Student: How does a nanobody grip a helical surface where alanines and tyrosines lie among charges of both signs? The target is ribosome hibernation promoting factor from Planctomycetota.

Target: MRIEVTGKHVELTDAIVEYARAKCEKLTRFYDGLMEIECVLDKAAHNEFTAEIVCDVVKHENFVVNARGPDVYACIDQAEDRMARRLRDFKEKLRDNRR

Starting nanobody: QWQLVESGGGLVQAGGSLRLSCTASGFTFDILLMGWYRQTAGNEREWVAFILDDGYEIYADSVKGRFTISRDNAKNTVYLQMNSLKPEDTAVYYCATIALRDGRRGGANLYWGQGTPVTVSS

Predicted structure:
């Protein structure tokens, strides 16, 4: 399973990359069918950042979440939170359906 | 003035245990996570384990099930309990932290200790 952190119009420091990677690593605890996680960080305006997390899931369309705000670390946190919720809900749906 | 103070490294036989500790002091920044990297001669540093500010623990696959990270919030100290040590665990272990500078968003830095050597003999 692979985790990639990329930046568009934003300078990625080692701290930003390692933080995003660590937060994405948490997602693997919610569903073991993850194949790849990509976190894309972007800056749309002087004080506006976006974080997009894309999870590639076995035999399912990709899950995508977004977060936006003036603090890139908060954007990463919010995106991770939203994805964690999506993956938990998906796992519960699979359990209830017995596949 | 900030410091990362490491201890607990040394020489141990394969199958043995060591406990590393790292205390962060003097940081006027928000600490987002603390943990450990390691480095063998001629190779890049690789991460080993981190603990986030909410207590969530993350482990590299190579140490999962053998190493345990923990944090004493009152002391701003993290511990790495290393069990079932193997010769391939031989490395210099670095304490690391990611902290936000006061008053600066997106300005976090990755801070390093000086490293503590661990040697696992067969």
């Amino acid at each position: 399973m692979r985790i990639e952190v990329t930046g568009k119009h934003v300078e990625l420091t080692d701290a930003i990359v390692e933080y995003a990677r660590a937060k994405c690593e948490k997602l693997t605890r919610f569903y073991d069918g993850l194949m790849e996680i990509e976190c894309v960080l972007d800056k749309a305006a002087h004080n506006e950042f976006t974080a997009e997390i894309v999870c590639d899931v076995v035999k399912h369309e990709n899950f995508v979440v977004n977060a936006r705000g003036p603090d890139v670390y908060a954007c990463i946190d919010q995106a991770e939170d939203r994805m964690a919720r999506r993956l938990r809900d998906f796992k519960e749906k699979l359990r209830d359906n017995r596949r | 003035q900030w410091q990362l103070v490491e201890s607990g490294g040394g020489l141990v036989q394969a199958g043995g245990s060591l406990r590393l500790s790292c205390t962060a002091s003097g940081f006027t920044f928000d600490i987002l996570l603390m943990g450990w990297y390691r480095q063998t001669a001629g190779n890049e540093r690789e991460w080993v384990a981190f603990i986030l500010d909410d207590g969530y623990e993350i482990y590299a696959d190579s140490v999962k099930g053998r190493f345990t990270i923990s944090r004493d919030n009152a002391k701003n100290t993290v511990y790495l309990q290393m069990n079932s040590l193997k010769p391939e665990d031989t490395a210099v272990y670095y304490c690391a932290t990611i902290a936000l500078r006061d008053g600066r968003r997106g300005g976090a830095n990755l801070y390093w200790g000086q490293g503590t050597p661990v040697t696992v003999s067969s």

Tutor: It has to cover nonpolar patches while leaving charged groups a partner or access to water. Everything said here about structures and binding comes from computed predictions, not measurements. Numbering runs sequentially along each chain, with no antibody scheme.

Student: The first candidate is D30R+L32P+I58S. In CDR1, D30 has no steady partner and L32 rests on target Y19; in CDR2, I58 lies against target A22 and E25. Are the edits tolerated?

Tutor: Yes, and predicted affinity even improves, so this becomes the working design. R30 forms a salt bridge with target D77, P32 stays on target Y19, and S58 hydrogen-bonds to target E25. The binder's Y56 also bonds to that glutamate, while F50 settles against target A22 and E25. Pairing the acids probably helps, though no edit can be credited alone.

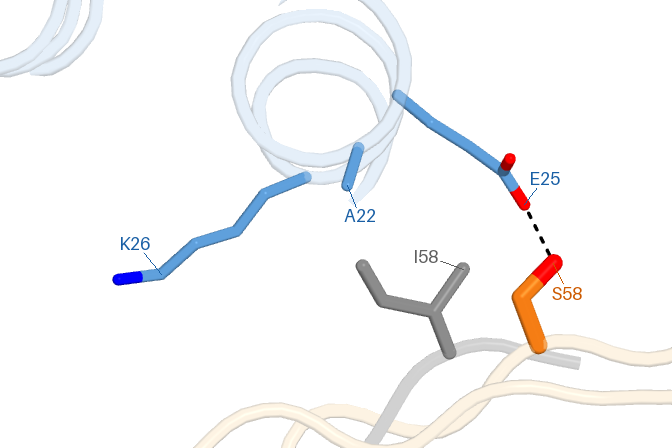
I58S is shown with the old side chain gray, the new one orange, and target A22, E25 and K26 blue. In every panel, a dashed line is a polar contact in that particular model; the text counts only contacts that most of the models share.

Student: G103 in CDR3 grazes target P70, D71, V72 and Y73. Is G103R expected to make the binder stick better?

Tutor: No, predicted binding is far worse, and no reliable pose emerges. Despite the nearby acid, arginine may be too bulky here.

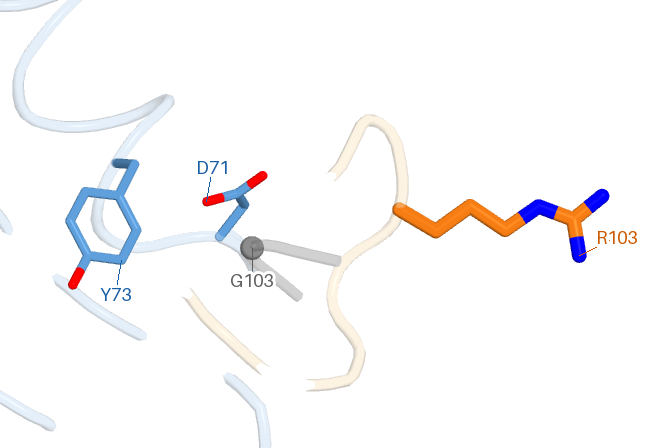
G103R is laid onto the earlier pose beside target D71 and Y73.

Student: What's the verdict on R105G? That CDR3 arginine only brushes target P70.

Tutor: Neutral. Predicted binding is about the same, so the working design stays. The glycine skims target D71, and the arginine seems to contribute little.

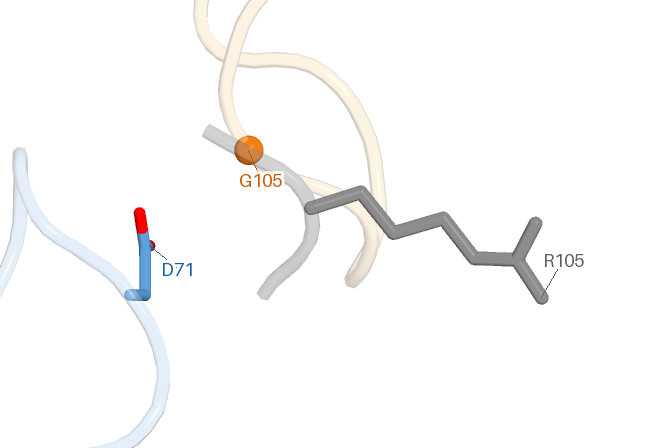
R105G is shown near target D71.

Student: Is Y56D+G107Y+A108F tolerated? Y56 in CDR2 lies along target E25, K26 and R29, hydrogen-bonding to the glutamate's side chain and backbone. In CDR3, G107 grazes target Y73 and A108 rests on it.

Tutor: No, predicted affinity falls sharply, with no dependable placement of the binder. Aspartate may repel target E25, or the new rings may crowd target Y73.

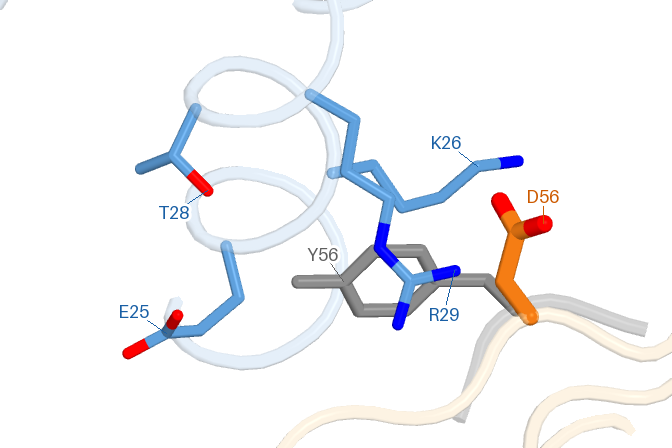
Y56D is shown with target E25, K26, T28 and R29.

Student: L52 in CDR2 lightly touches target A22 and K26, and R104 in CDR3 brushes target F49, P70 and D71. Does L52P+R104Q help?

Tutor: No, modelled binding is much worse, and the pose is uncertain. Proline removes a backbone hydrogen-bond donor and could distort CDR2, but it isn't tested alone.

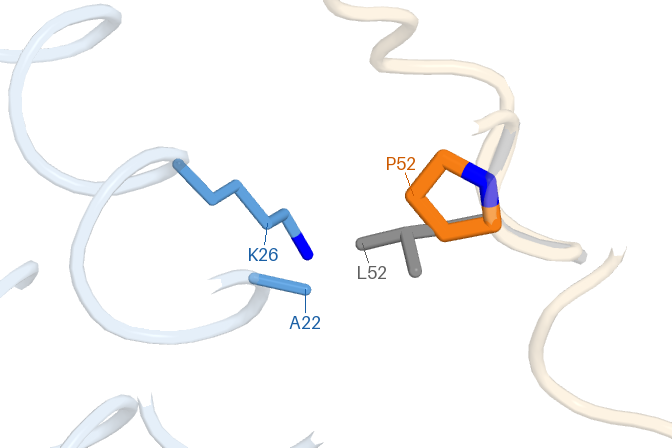
L52P is overlaid on the earlier pose near target A22 and K26.

Student: And the verdict on F50N+R104Q? F50 in CDR2 covers target A22 and E25, and R104 has those same glancing contacts.

Tutor: Neutral, with predicted binding roughly unchanged, so neither edit is kept. N50 grazes target E18 and Q104 has no steady partner. L33 and L52 gain contact with target Y19, and L52 with target K23, while Y56 loses its bond to target E25 and I98 leaves target E18. Gains may offset losses. This also casts more suspicion on the proline in the previous candidate.

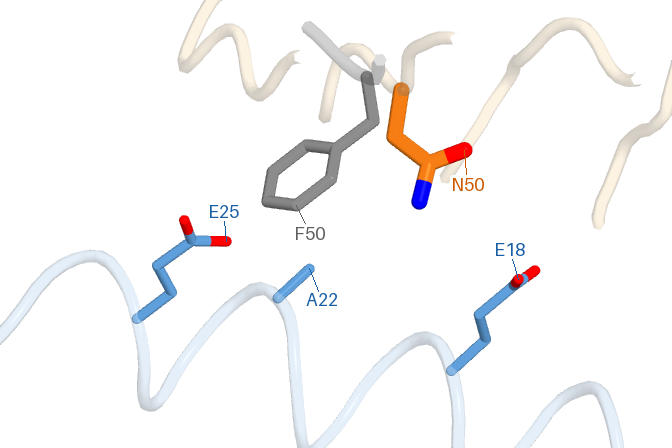
F50N is shown with target E18, A22 and E25.

Student: Is Y56K+G106H tolerated? Y56 spans target E25, K26 and R29, while G106 in CDR3 just reaches target V72 and Y73.

Tutor: No, computed affinity drops heavily, and no convincing complex forms. Lysine would put positive charge beside target K26 and R29, though histidine could also disturb CDR3.

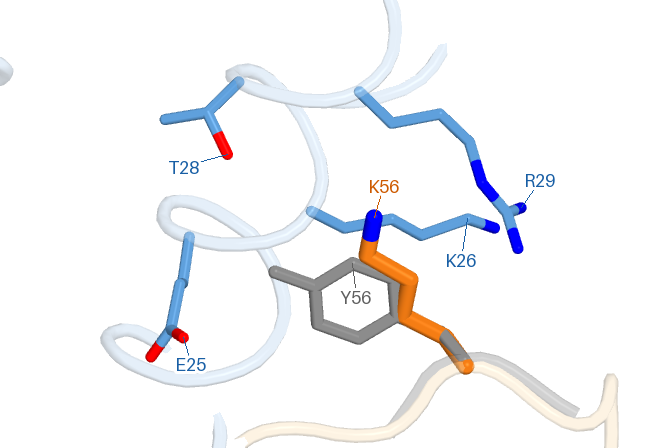
Y56K is laid onto the earlier pose with target E25, K26, T28 and R29.

Student: Does F50V alone, replacing the ring over target A22 and E25, improve predicted binding?

Tutor: No, it makes predicted binding worse. V50 only skims target E18. L52 gains contact with target Y19, A22 and K23, but I98 in CDR3 comes off target E18 and Y19. That loss may matter more than the ring itself, since the candidate with asparagine here holds level.

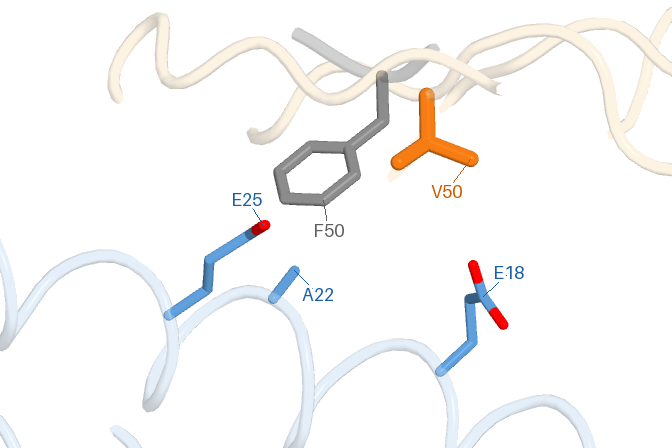
F50V is shown beside target E18, A22 and E25.

Student: What's the verdict on G103P+A108G? G103 skims the target from P70 to Y73, and A108 sits against target Y73.

Tutor: Favourable: predicted binding improves, and both edits enter the working design. P103 brushes target D71, and G108 brushes target A15 and Y73. Such faint contacts don't explain the gain; a better loop shape is one possibility.

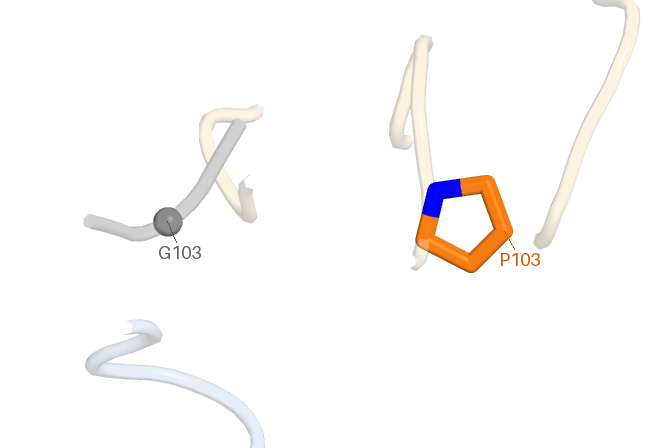
G103P is shown with the old binder laid onto the new pose.

Student: Is F50M+S58D+P103W tolerated? F50 covers target A22 and E25, S58 bonds to that glutamate, and P103 grazes target D71.

Tutor: No, expected affinity is far lower, and the pose is unresolved. Aspartate would face another acid and tryptophan may crowd the loop, but the effects can't be separated.

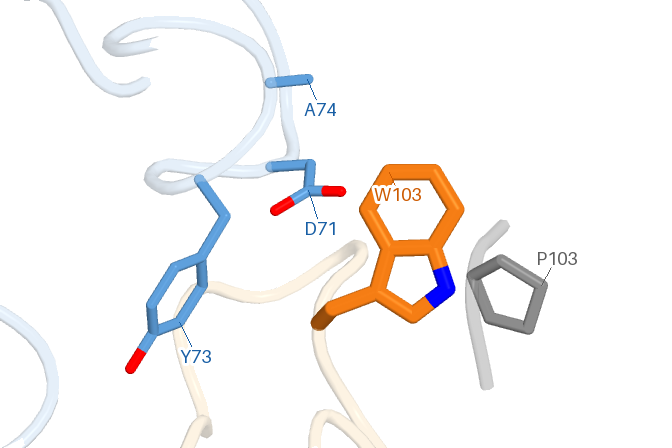
P103W is overlaid on the earlier pose near target D71, Y73 and A74.

Student: R30 now bonds to target Y19 as well as D77, Y56 spans target E25, K26 and R29, and I98 nestles against target A15, E18 and Y19. Does R30H+Y56Q+I98W do better?

Tutor: No, predicted binding is far weaker, with no trustworthy pose. Plausibly it gives up a salt bridge and a flat packing surface while overfilling the isoleucine's space.

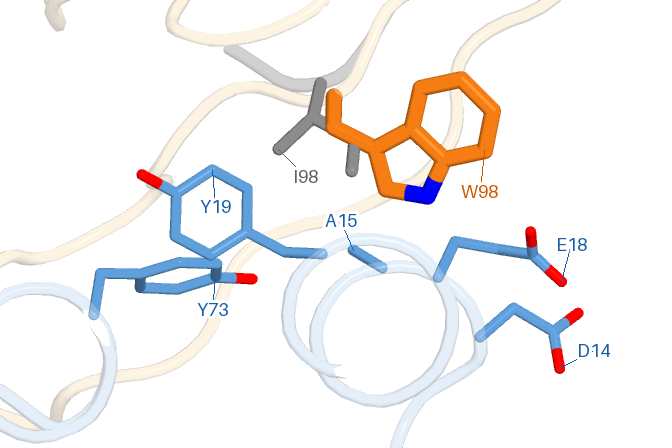
I98W is laid onto the earlier pose among target D14, A15, E18, Y19 and Y73.

Student: What about R30D+P32L+S58I, which restores the starting residues? R30 pairs with target Y19 and D77, P32 rests on target Y19, and S58 bonds to target E25.

Tutor: Unfavourable, with much weaker predicted binding. D30 has no steady partner, L32 meets target Y19 and Y73, and I58 covers target A22 and E25. F50 and Y56 lose their hold on that glutamate. This supports the original trio as a group, probably for its polar pairing.

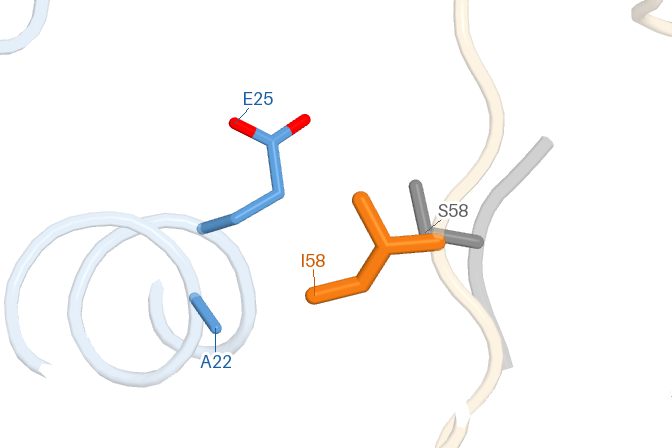
S58I is shown against target A22 and E25.

Student: Is Y56E tolerated alone? The tyrosine bonds to target E25 and lies along it, K26 and R29.

Tutor: No, predicted affinity plunges, and the binder finds no reliable position. The neighbouring positive charges apparently can't compensate for losing the ring and placing an acid by target E25.

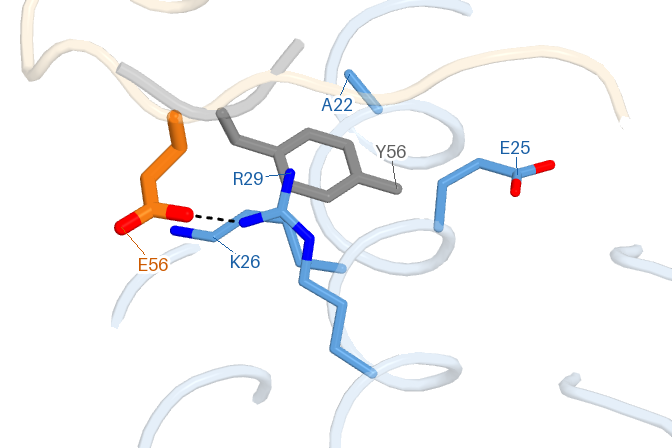
Y56E is shown with target A22, E25, K26 and R29.

Student: Does Y56W, offering those same neighbours a different ring, help?

Tutor: No, modelled binding is far worse. W56 still lies against target E25, K26 and R29, but the hydrogen bond is gone. The site seems to need tyrosine's shape and hydroxyl together, which fits every replacement here.

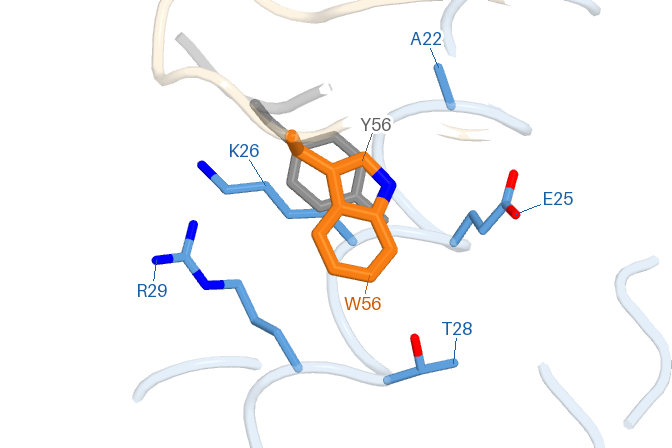
Y56W is shown among target A22, E25, K26, T28 and R29.

Student: What's the verdict on D54N+L100I+N109E? D54 in CDR2 forms a salt bridge with target K26. In CDR3, L100 leans on target Y73 and N109 grazes target A15.

Tutor: Unfavourable: computed binding is much weaker, and the pose is uncertain. Losing the salt bridge is a plausible cause, although altered branching or the added acid could contribute.

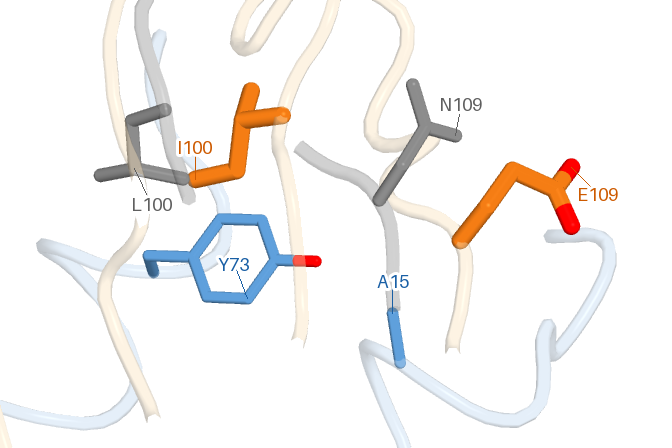
L100I+N109E is shown with target A15 and Y73.

Student: Is D102S tolerated? This CDR3 aspartate has no steady contact with the target.

Tutor: Yes, and predicted affinity even improves, so it joins the working design. S102 has no steady partner either. Elsewhere, L52 gains contact with target A22, D54 a salt bridge with target K23, and I98 contact with target Y73, while L110 leaves target A15. The effect looks indirect, perhaps through loop shape or reduced negative charge.

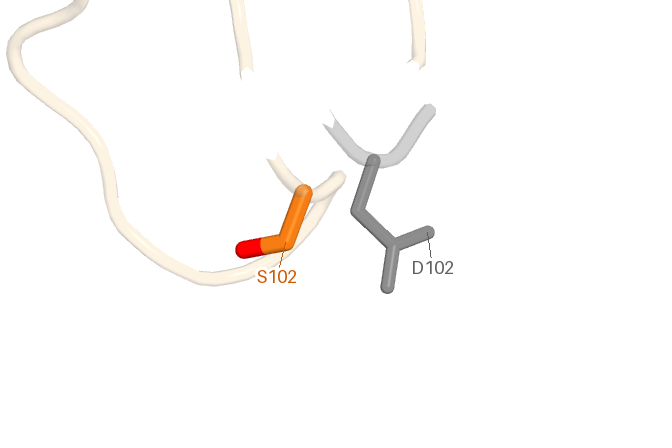
D102S is shown with no target residue close enough to draw.

Student: L52 now sits against target Y19, A22 and K23, and P103 brushes target P70 and D71. Is L52Y+P103H expected to stick better?

Tutor: No, predicted binding is far worse, with no dependable pose. Either larger side chain might obstruct the fit.

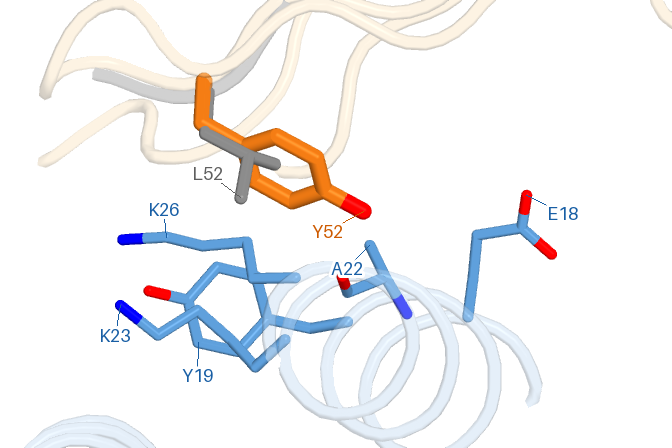
L52Y is overlaid on the earlier pose with target E18, Y19, A22, K23 and K26.

Student: Which design comes out best overall?

Tutor: The one carrying D30R+L32P+I58S+D102S+G103P+A108G. It is predicted to bind far better than the start, with a confidently modelled interface.

Final nanobody: QWQLVESGGGLVQAGGSLRLSCTASGFTFRIPLMGWYRQTAGNEREWVAFILDDGYESYADSVKGRFTISRDNAKNTVYLQMNSLKPEDTAVYYCATIALRSPRRGGGNLYWGQGTPVTVSS

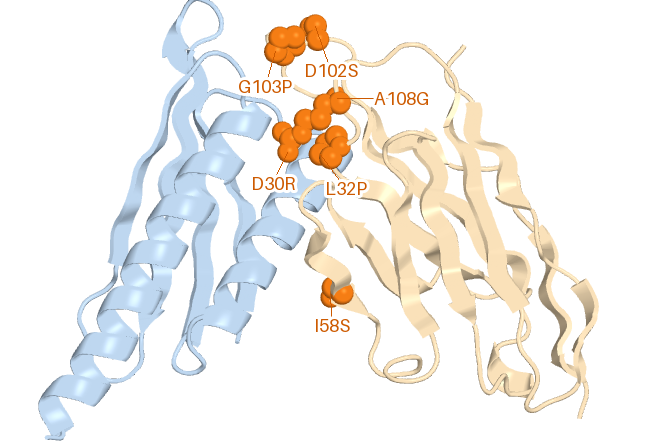
The final complex shows the target in pale blue and the binder in pale orange, with side chains that differ from the start as orange spheres.

Student: So what does this target want from a binder?

Tutor: The predictions favor nonpolar packing bordered by matched polar partners. The binder's P32, L52, I98 and L100 cover the target patch of A15, Y19, A22 and Y73, joined by F50, whose ring may be dispensable. A positive R30 meets target D77, and a negative D54 meets target K23 and K26. The hydroxyls of Y56 and S58 serve target E25, framework Y37 bonds to target E18, and the G107 backbone bonds to target T13 and Y73.

They also favor keeping tyrosine at binder position 56 and compact CDR3 residues at 102, 103 and 108. They argue against valine at 50 and arginine at 103. Less certainly, because those edits come in combinations, they discourage an acid at 58, lost charges at 30 and 54, proline at 52, and bulky rings at 52, 98 or 103.